The target is a fungal N-terminal domain-containing protein from leotiomyceta.

Target sequence: MVVPAFGFSVGDFIAAIELCAKVGKSLRTVGGASDDYQHVAIELEGLQLALARLQALEPTESNVSQVNAIRGMALACRLPLQEFLTKIQTYESQMGPWAASSLKGAGKKAKWAVFITQDVQKLRGMVSAKVWSINLLLATHAS

Starting minibinder: SGKISIDEAKLVLRQSKIFKDYLKDKLKEAEDDDDDDDEIKQYKAFIKIIDKIIKALEKIIKNKGGDDSDDDEKKFKKYANKALKFPFSLLQ

Backbone model:
Amino acid sequence: MVVPAFGFSVGDFIAAIELCAKVGKSLRTVGGASDDYQHVAIELEGLQLALARLQALEPTESNVSQVNAIRGMALACRLPLQEFLTKIQTYESQMGPWAASSLKGAGKKAKWAVFITQDVQKLRGMVSAKVWSINLLLATHAS
Amino acid sequence: SGKISIDEAKLVLRQSKIFKDYLKDKLKEAEDDDDDDDEIKQYKAFIKIIDKIIKALEKIIKNKGGDDSDDDEKKFKKYANKALKFPFSLLQ
């Protein structure tokens, strides 16, 4: 068990990266041609890469506190990503059997489109903040 | 140690502009809702730091990473470090 007060494990980063990939895959499945869904899925690929680079970063004595704080902030993405994944997987399960053949499915699709749009915009803001801060840290450190 | 690559500078510039727009939207929401003055001050201060990062990156890209960009790289690293030390409540 990793002691949360003093560090983050490789497993924590692997789990976060896998969550990003799962959410991105579900967005591509649900969103089809929707620009908003595809843009967030692309940004989630960017977050996966940023998390991997942040995990691999070798801190210095002068920046270790800053690196640890940013690692913690970045890994906080796990909760909203899991919550979003649960919601979009529920949508997938309800729409898959009904999407092409049911008036009931059409009604559910319209209702979920409204809810998912709001959650997608919130997710986009969170992803942008995480990707930016990680890439900023890497740009100041890796060079 | 080394210079930021032009590709990396373009990436960080794009992400900085996106994040700045998000922060400006959050600032407008905070002002419209008459939220805590300290939170509004933090948004304004953070946006100013990001503006300096953007300006430094734009100059680095315009000079194509040549020797004339050394001062701009120092400014970039200075303001990037300030941004990374900012309170995390805004980065949640």

All structures and binding outcomes here are computed, not measured.

## Position 12

Is binding lost with V12→A? Yes, predicted binding declines. In the binder's first helix, valine rests against target N135, while alanine keeps no steady contact and is probably too short.

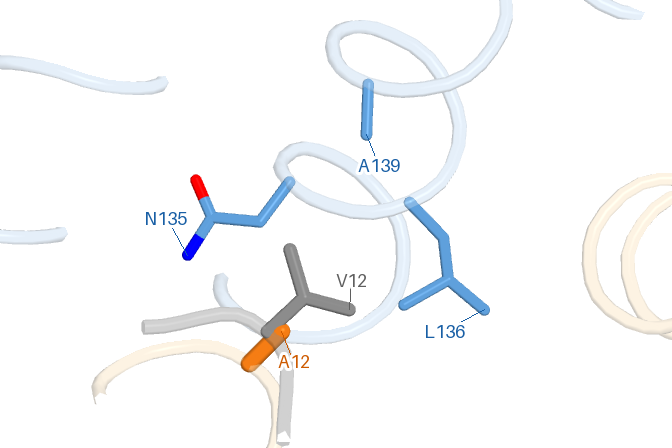
V12→A, with the old side chain gray, the new one orange, and target N135, L136 and A139 blue. Only one of the repeated predictions is pictured each time, with dashes for its possible hydrogen bonds; the text follows the consensus of the predictions, so the two can differ.

## Position 15

Does the binder attach better after Q15→W? Yes, it is predicted to. This first-helix tryptophan keeps glutamine's contacts with target V131 and W132 and adds E43 and S128, plausibly burying more surface. The candidate becomes the running best.

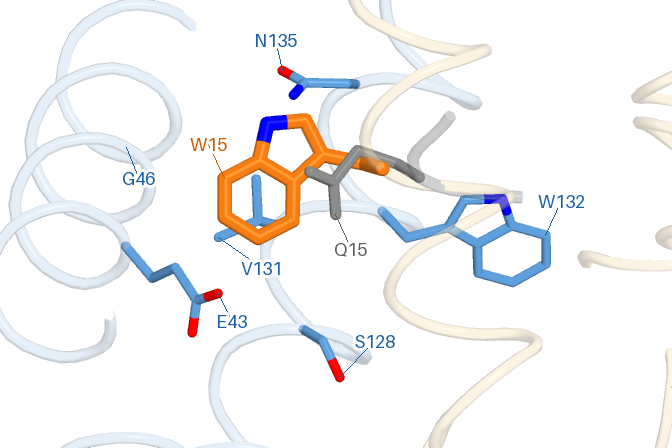
Q15→W beside target E43, S128, V131 and W132.

## Position 15 again

Would a W15→L variant lose grip? Yes, its modelled grip loosens. Leucine reaches target N135 but gives up E43 and S128, and binder L11 loses N135. In this setting the broad ring seems to fit better, and W15 stays.

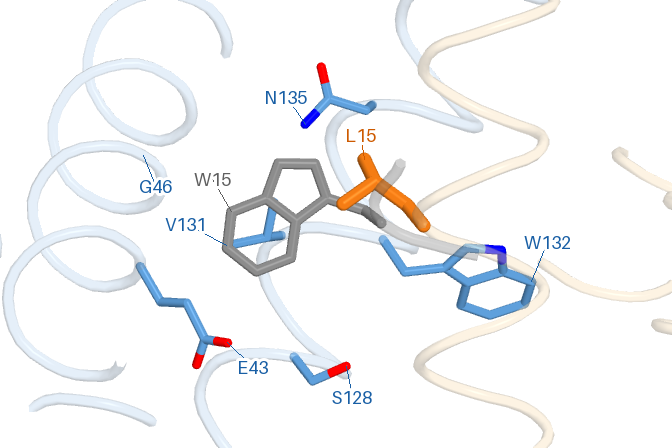
W15→L beside target E43, S128, W132 and N135.

## Positions 18, 19 and 50

Should I prioritize I18→T/F19→N/I50→M? No, predicted binding falls sharply. Binder T18 still grazes target S128, and second-helix M50 still meets target W132. Binder N19 hydrogen-bonds to S128 but loses target A129. Removing an aromatic ring beside W132 may be costly, though no swap is isolated.

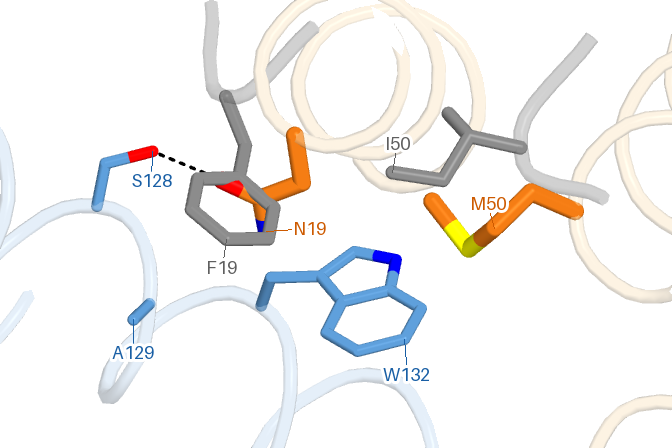
F19→N/I50→M beside target S128, A129 and W132.

## Positions 16, 53 and 76

Is binding lost with S16→K/I53→Y/F76→L? Yes, predicted binding declines steeply. In the running best, S16 hydrogen-bonds to target W132, I53 brushes target W132 and L136, and F76 covers target L136, A139 and T140. With all three helices altered, the binder cannot be placed reliably, so its new contacts are unknown.

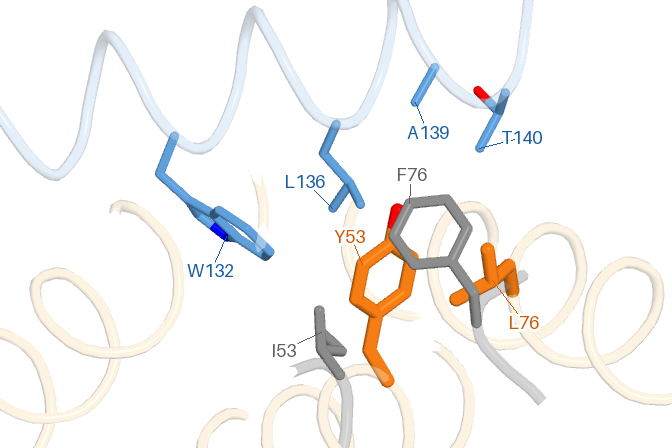
I53→Y/F76→L with target W132, L136, A139 and T140.

## Position 22

Does the binder attach better after Y22→D? No, it is expected to attach far less well. The first-helix tyrosine lies against target G125, whereas aspartate forms a salt bridge with target R124. Glycine leaves room for a ring, and here the charge pair apparently cannot replace that cover.

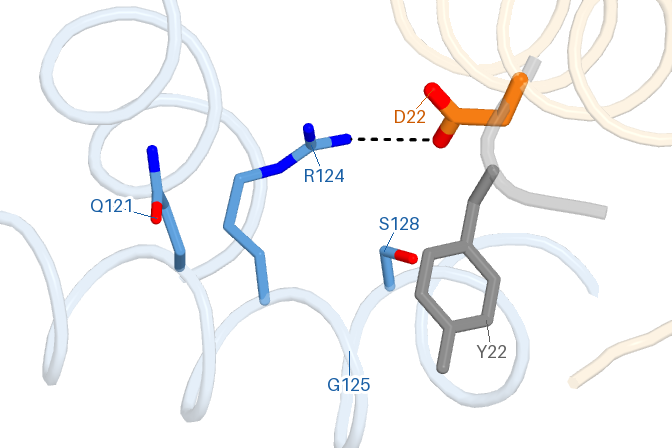
Y22→D beside target R124 and G125.

## Positions 11, 19 and 91

Would an L11→Q/F19→W/L91→F variant lose grip? Yes, its computed grip loosens greatly. Binder position 11 lets go of target N135, 19 of target S128, and loop position 91 of target W132. Binder E8 also loses its salt bridge to target R53. These losses seem to outweigh binder F88's new contacts with target M73 and S133.

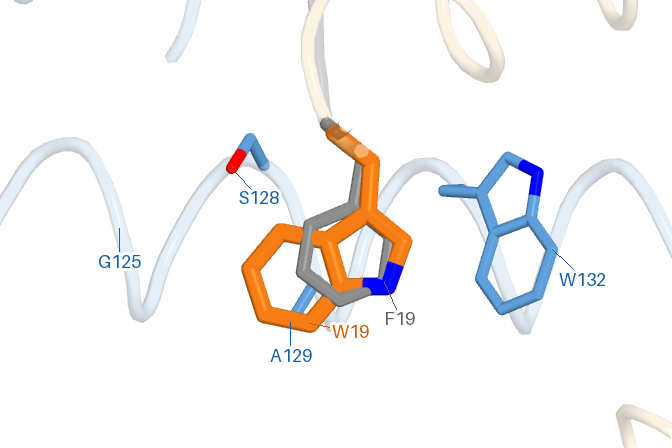
F19→W beside target S128, A129 and W132.

## Position 80

Should I prioritize A80→F? No, predicted binding drops a long way. The third-helix alanine touches target L136, and phenylalanine adds L137 and T140. However, binder L84 loses L136 and L137, and binder L91 loses target W132, suggesting that the ring displaces useful contacts.

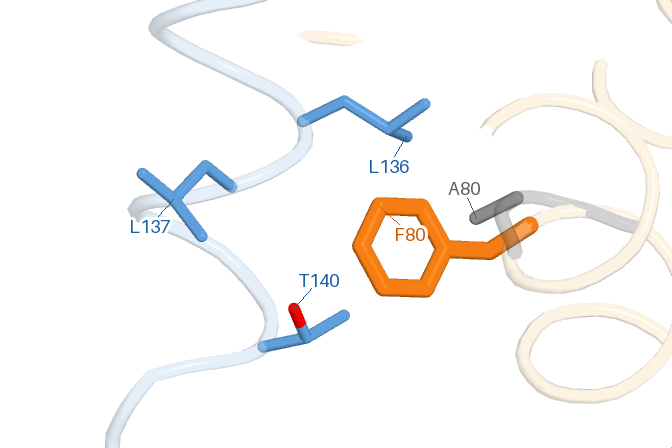
A80→F beside target L136, L137 and T140.

## Positions 1, 22 and 80

Is binding lost with S1→P/Y22→L/A80→W? Yes, modelled binding declines severely. Beforehand, the binder's terminal S1 skims target S143, Y22 meets target G125, and A80 meets target L136. The candidate has no dependable placement, so crowding at position 80 is only a guess.

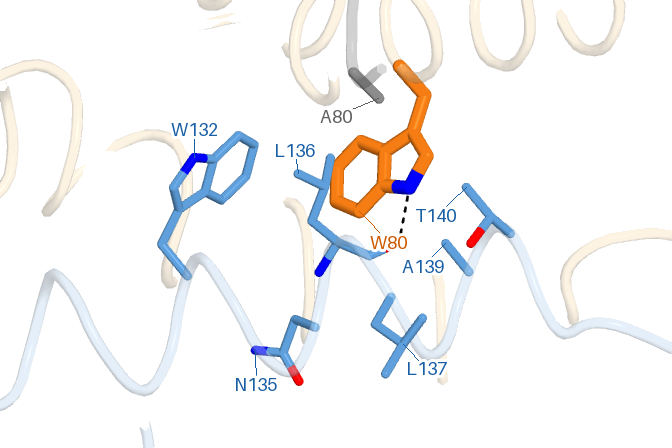
A80→W with target L136, L137 and T140.

## Positions 8, 11 and 77

Does the binder attach better after E8→W/L11→Q/K77→Y? No, it is predicted to attach about as before. Binder W8 trades the salt bridge with target R53 for contact with N135, L138 and A139, and binder Y77 reaches target T140. Meanwhile binder Q11 only grazes R53 and N135, and binder F76 loses A139. Gains and losses may cancel, and the swaps are not kept.

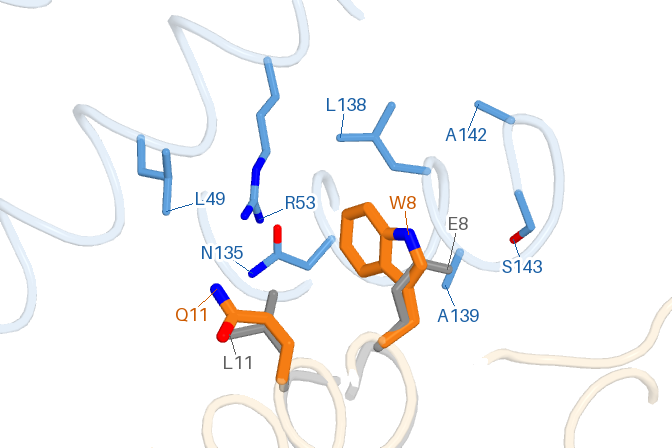
E8→W/L11→Q beside target R53, N135, L138 and A139.

## Positions 16, 22 and 76

Would an S16→A/Y22→L/F76→Y variant lose grip? Yes, its predicted grip is far looser. Binder A16 lacks the hydroxyl that hydrogen-bonds to target W132 and only brushes that ring. Binder L22 still meets target G125, while binder Y76 keeps target L136 but loses A139 and T140. The losses at 16 and 76 may both matter, but this candidate cannot separate them.

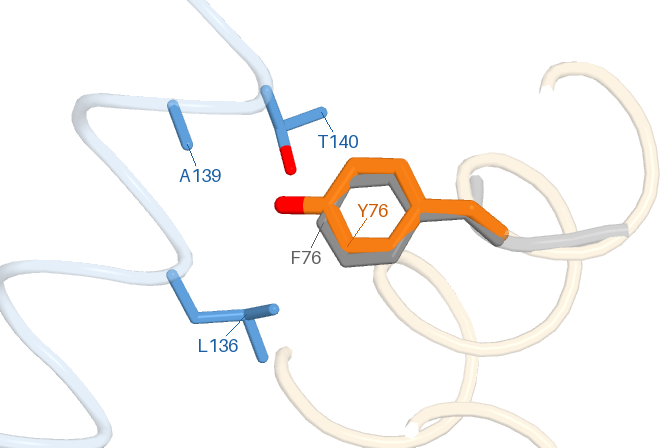
F76→Y beside target L136, A139 and T140.

## Position 81

Should I prioritize N81→Q? There is no particular reason to, as predicted binding stays about the same. The third-helix asparagine scarcely reaches target T140, and glutamine has no lasting contact, so little seems at stake. The running best keeps N81.

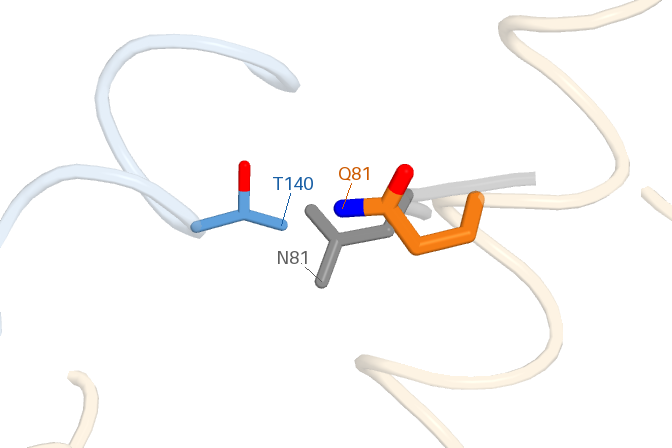
N81→Q near target T140.

## Positions 8, 15 and 64

Is binding lost with E8→I/W15→L/K64→A? No, predicted binding rises, and this becomes the running best. Binder I8 lies against target R53 and A139 in place of the salt bridge. Binder L15 keeps target E43 and exchanges S128, V131 and W132 for I42 and N135. Loop position 64 has no steady contact either way.

The binder's L11 moves from target N135 to L49, its R14 gains target I42, and its I18 gains target H39, while its L91 loses W132. The first helix appears to settle against the target's H39–R53 stretch, which may explain why leucine is now acceptable at 15.

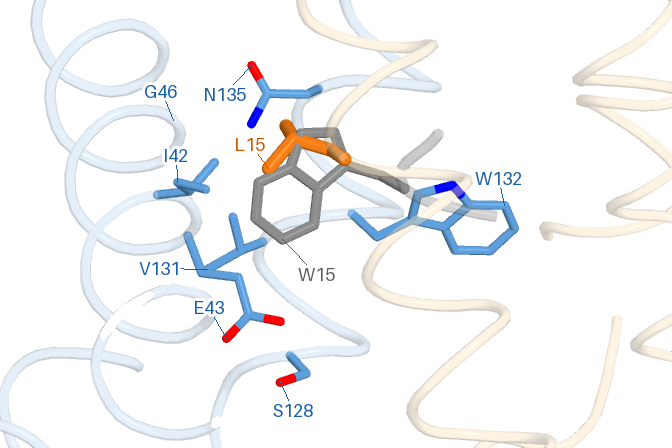
W15→L beside target I42, E43, W132 and N135.

## Positions 12, 22 and 69

Does the binder attach better after V12→L/Y22→D/S69→A? No, it is expected to attach about as before, and the swaps are not carried forward. Binder L12 retains target N135 and L136, and position 69 stays off the interface. Binder D22 gives up target G125 and forms a salt bridge with R124, close to the like charge of target E43.

Binder L11 gains target E45 and G46, while binder I8, I18 and F19 lose target A139, E43 and S128, respectively. The contacts do not settle why aspartate is tolerated this time.

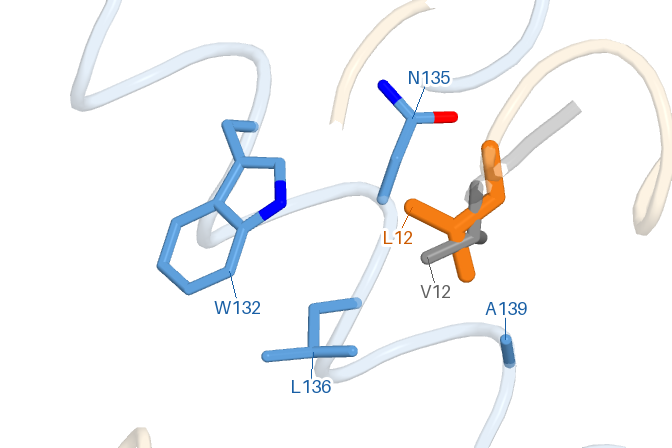
V12→L beside target N135 and L136.

## Position 8

Would an I8→E variant lose grip? Yes, its predicted grip is far weaker. Glutamate restores the salt bridge with target R53 but loses A139. Binder L11 also leaves target L49, and binder R14 and L15 leave target I42. This lone reversal suggests that isoleucine helps seat the first helix in the running best.

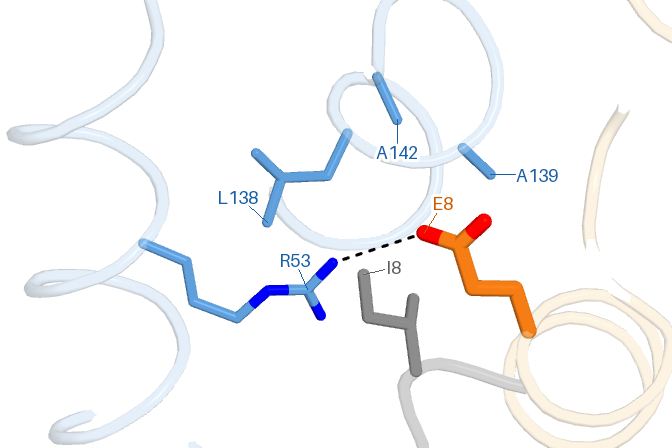
I8→E beside target R53 and A139.

## Positions 21, 45 and 51

Should I prioritize D21→Y/A45→E/D51→S? No, modelled binding falls greatly. None of these first- and second-helix positions steadily touches the target before or after, so direct contacts do not explain it. Binder R14 and L15 lose target I42, and L15 also loses target E43, hinting at an indirect shift.

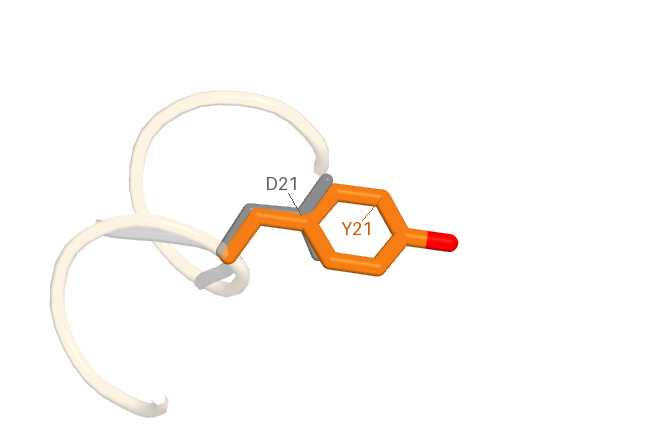
D21→Y, with the old binder laid onto the new pose and no target residue near enough to draw.

## The overall best

Which candidate comes out ahead? The one carrying E8→I/Q15→L/K64→A relative to the start. It is predicted to bind far better than the starting design, with a confidently modelled interface.

Final sequence: SGKISIDIAKLVLRLSKIFKDYLKDKLKEAEDDDDDDDEIKQYKAFIKIIDKIIKALEKIIKNAGGDDSDDDEKKFKKYANKALKFPFSLLQ

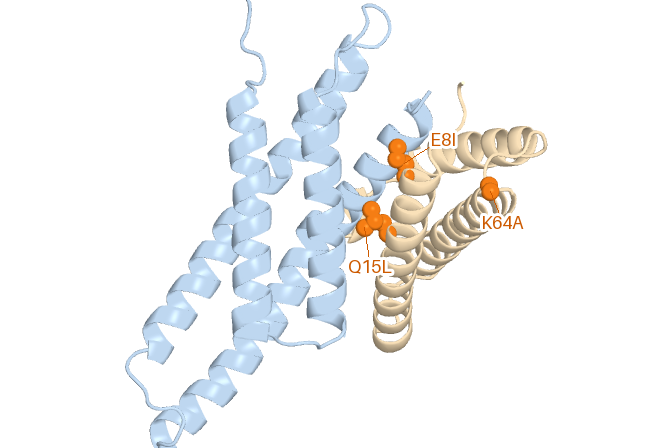
The final complex, with the target pale blue, the binder pale orange, and side chains that differ from the start as orange spheres.

What does this target want from a binder? The predictions favor a mostly nonpolar surround for target W132, supplied by binder F19, F46, I50, I53, A83 and F88, plus a hydrogen bond from binder S16. Around target L136, they favor hydrophobic F76 and L84 on the binder, with a small alanine at 80.

Along the binder's first helix, they favor isoleucine at 8 together with leucine at 15, and a nonpolar side chain larger than alanine at 12. Binder L11, R14 and I18 extend the interface toward target L49, I42 and H39. Tyrosine is the safer choice at 22, since aspartate is tolerated in only one combination.

The predictions argue against bulk at 80, against trading nonpolar contact for a salt bridge, and against assuming that positions away from the interface can be changed freely.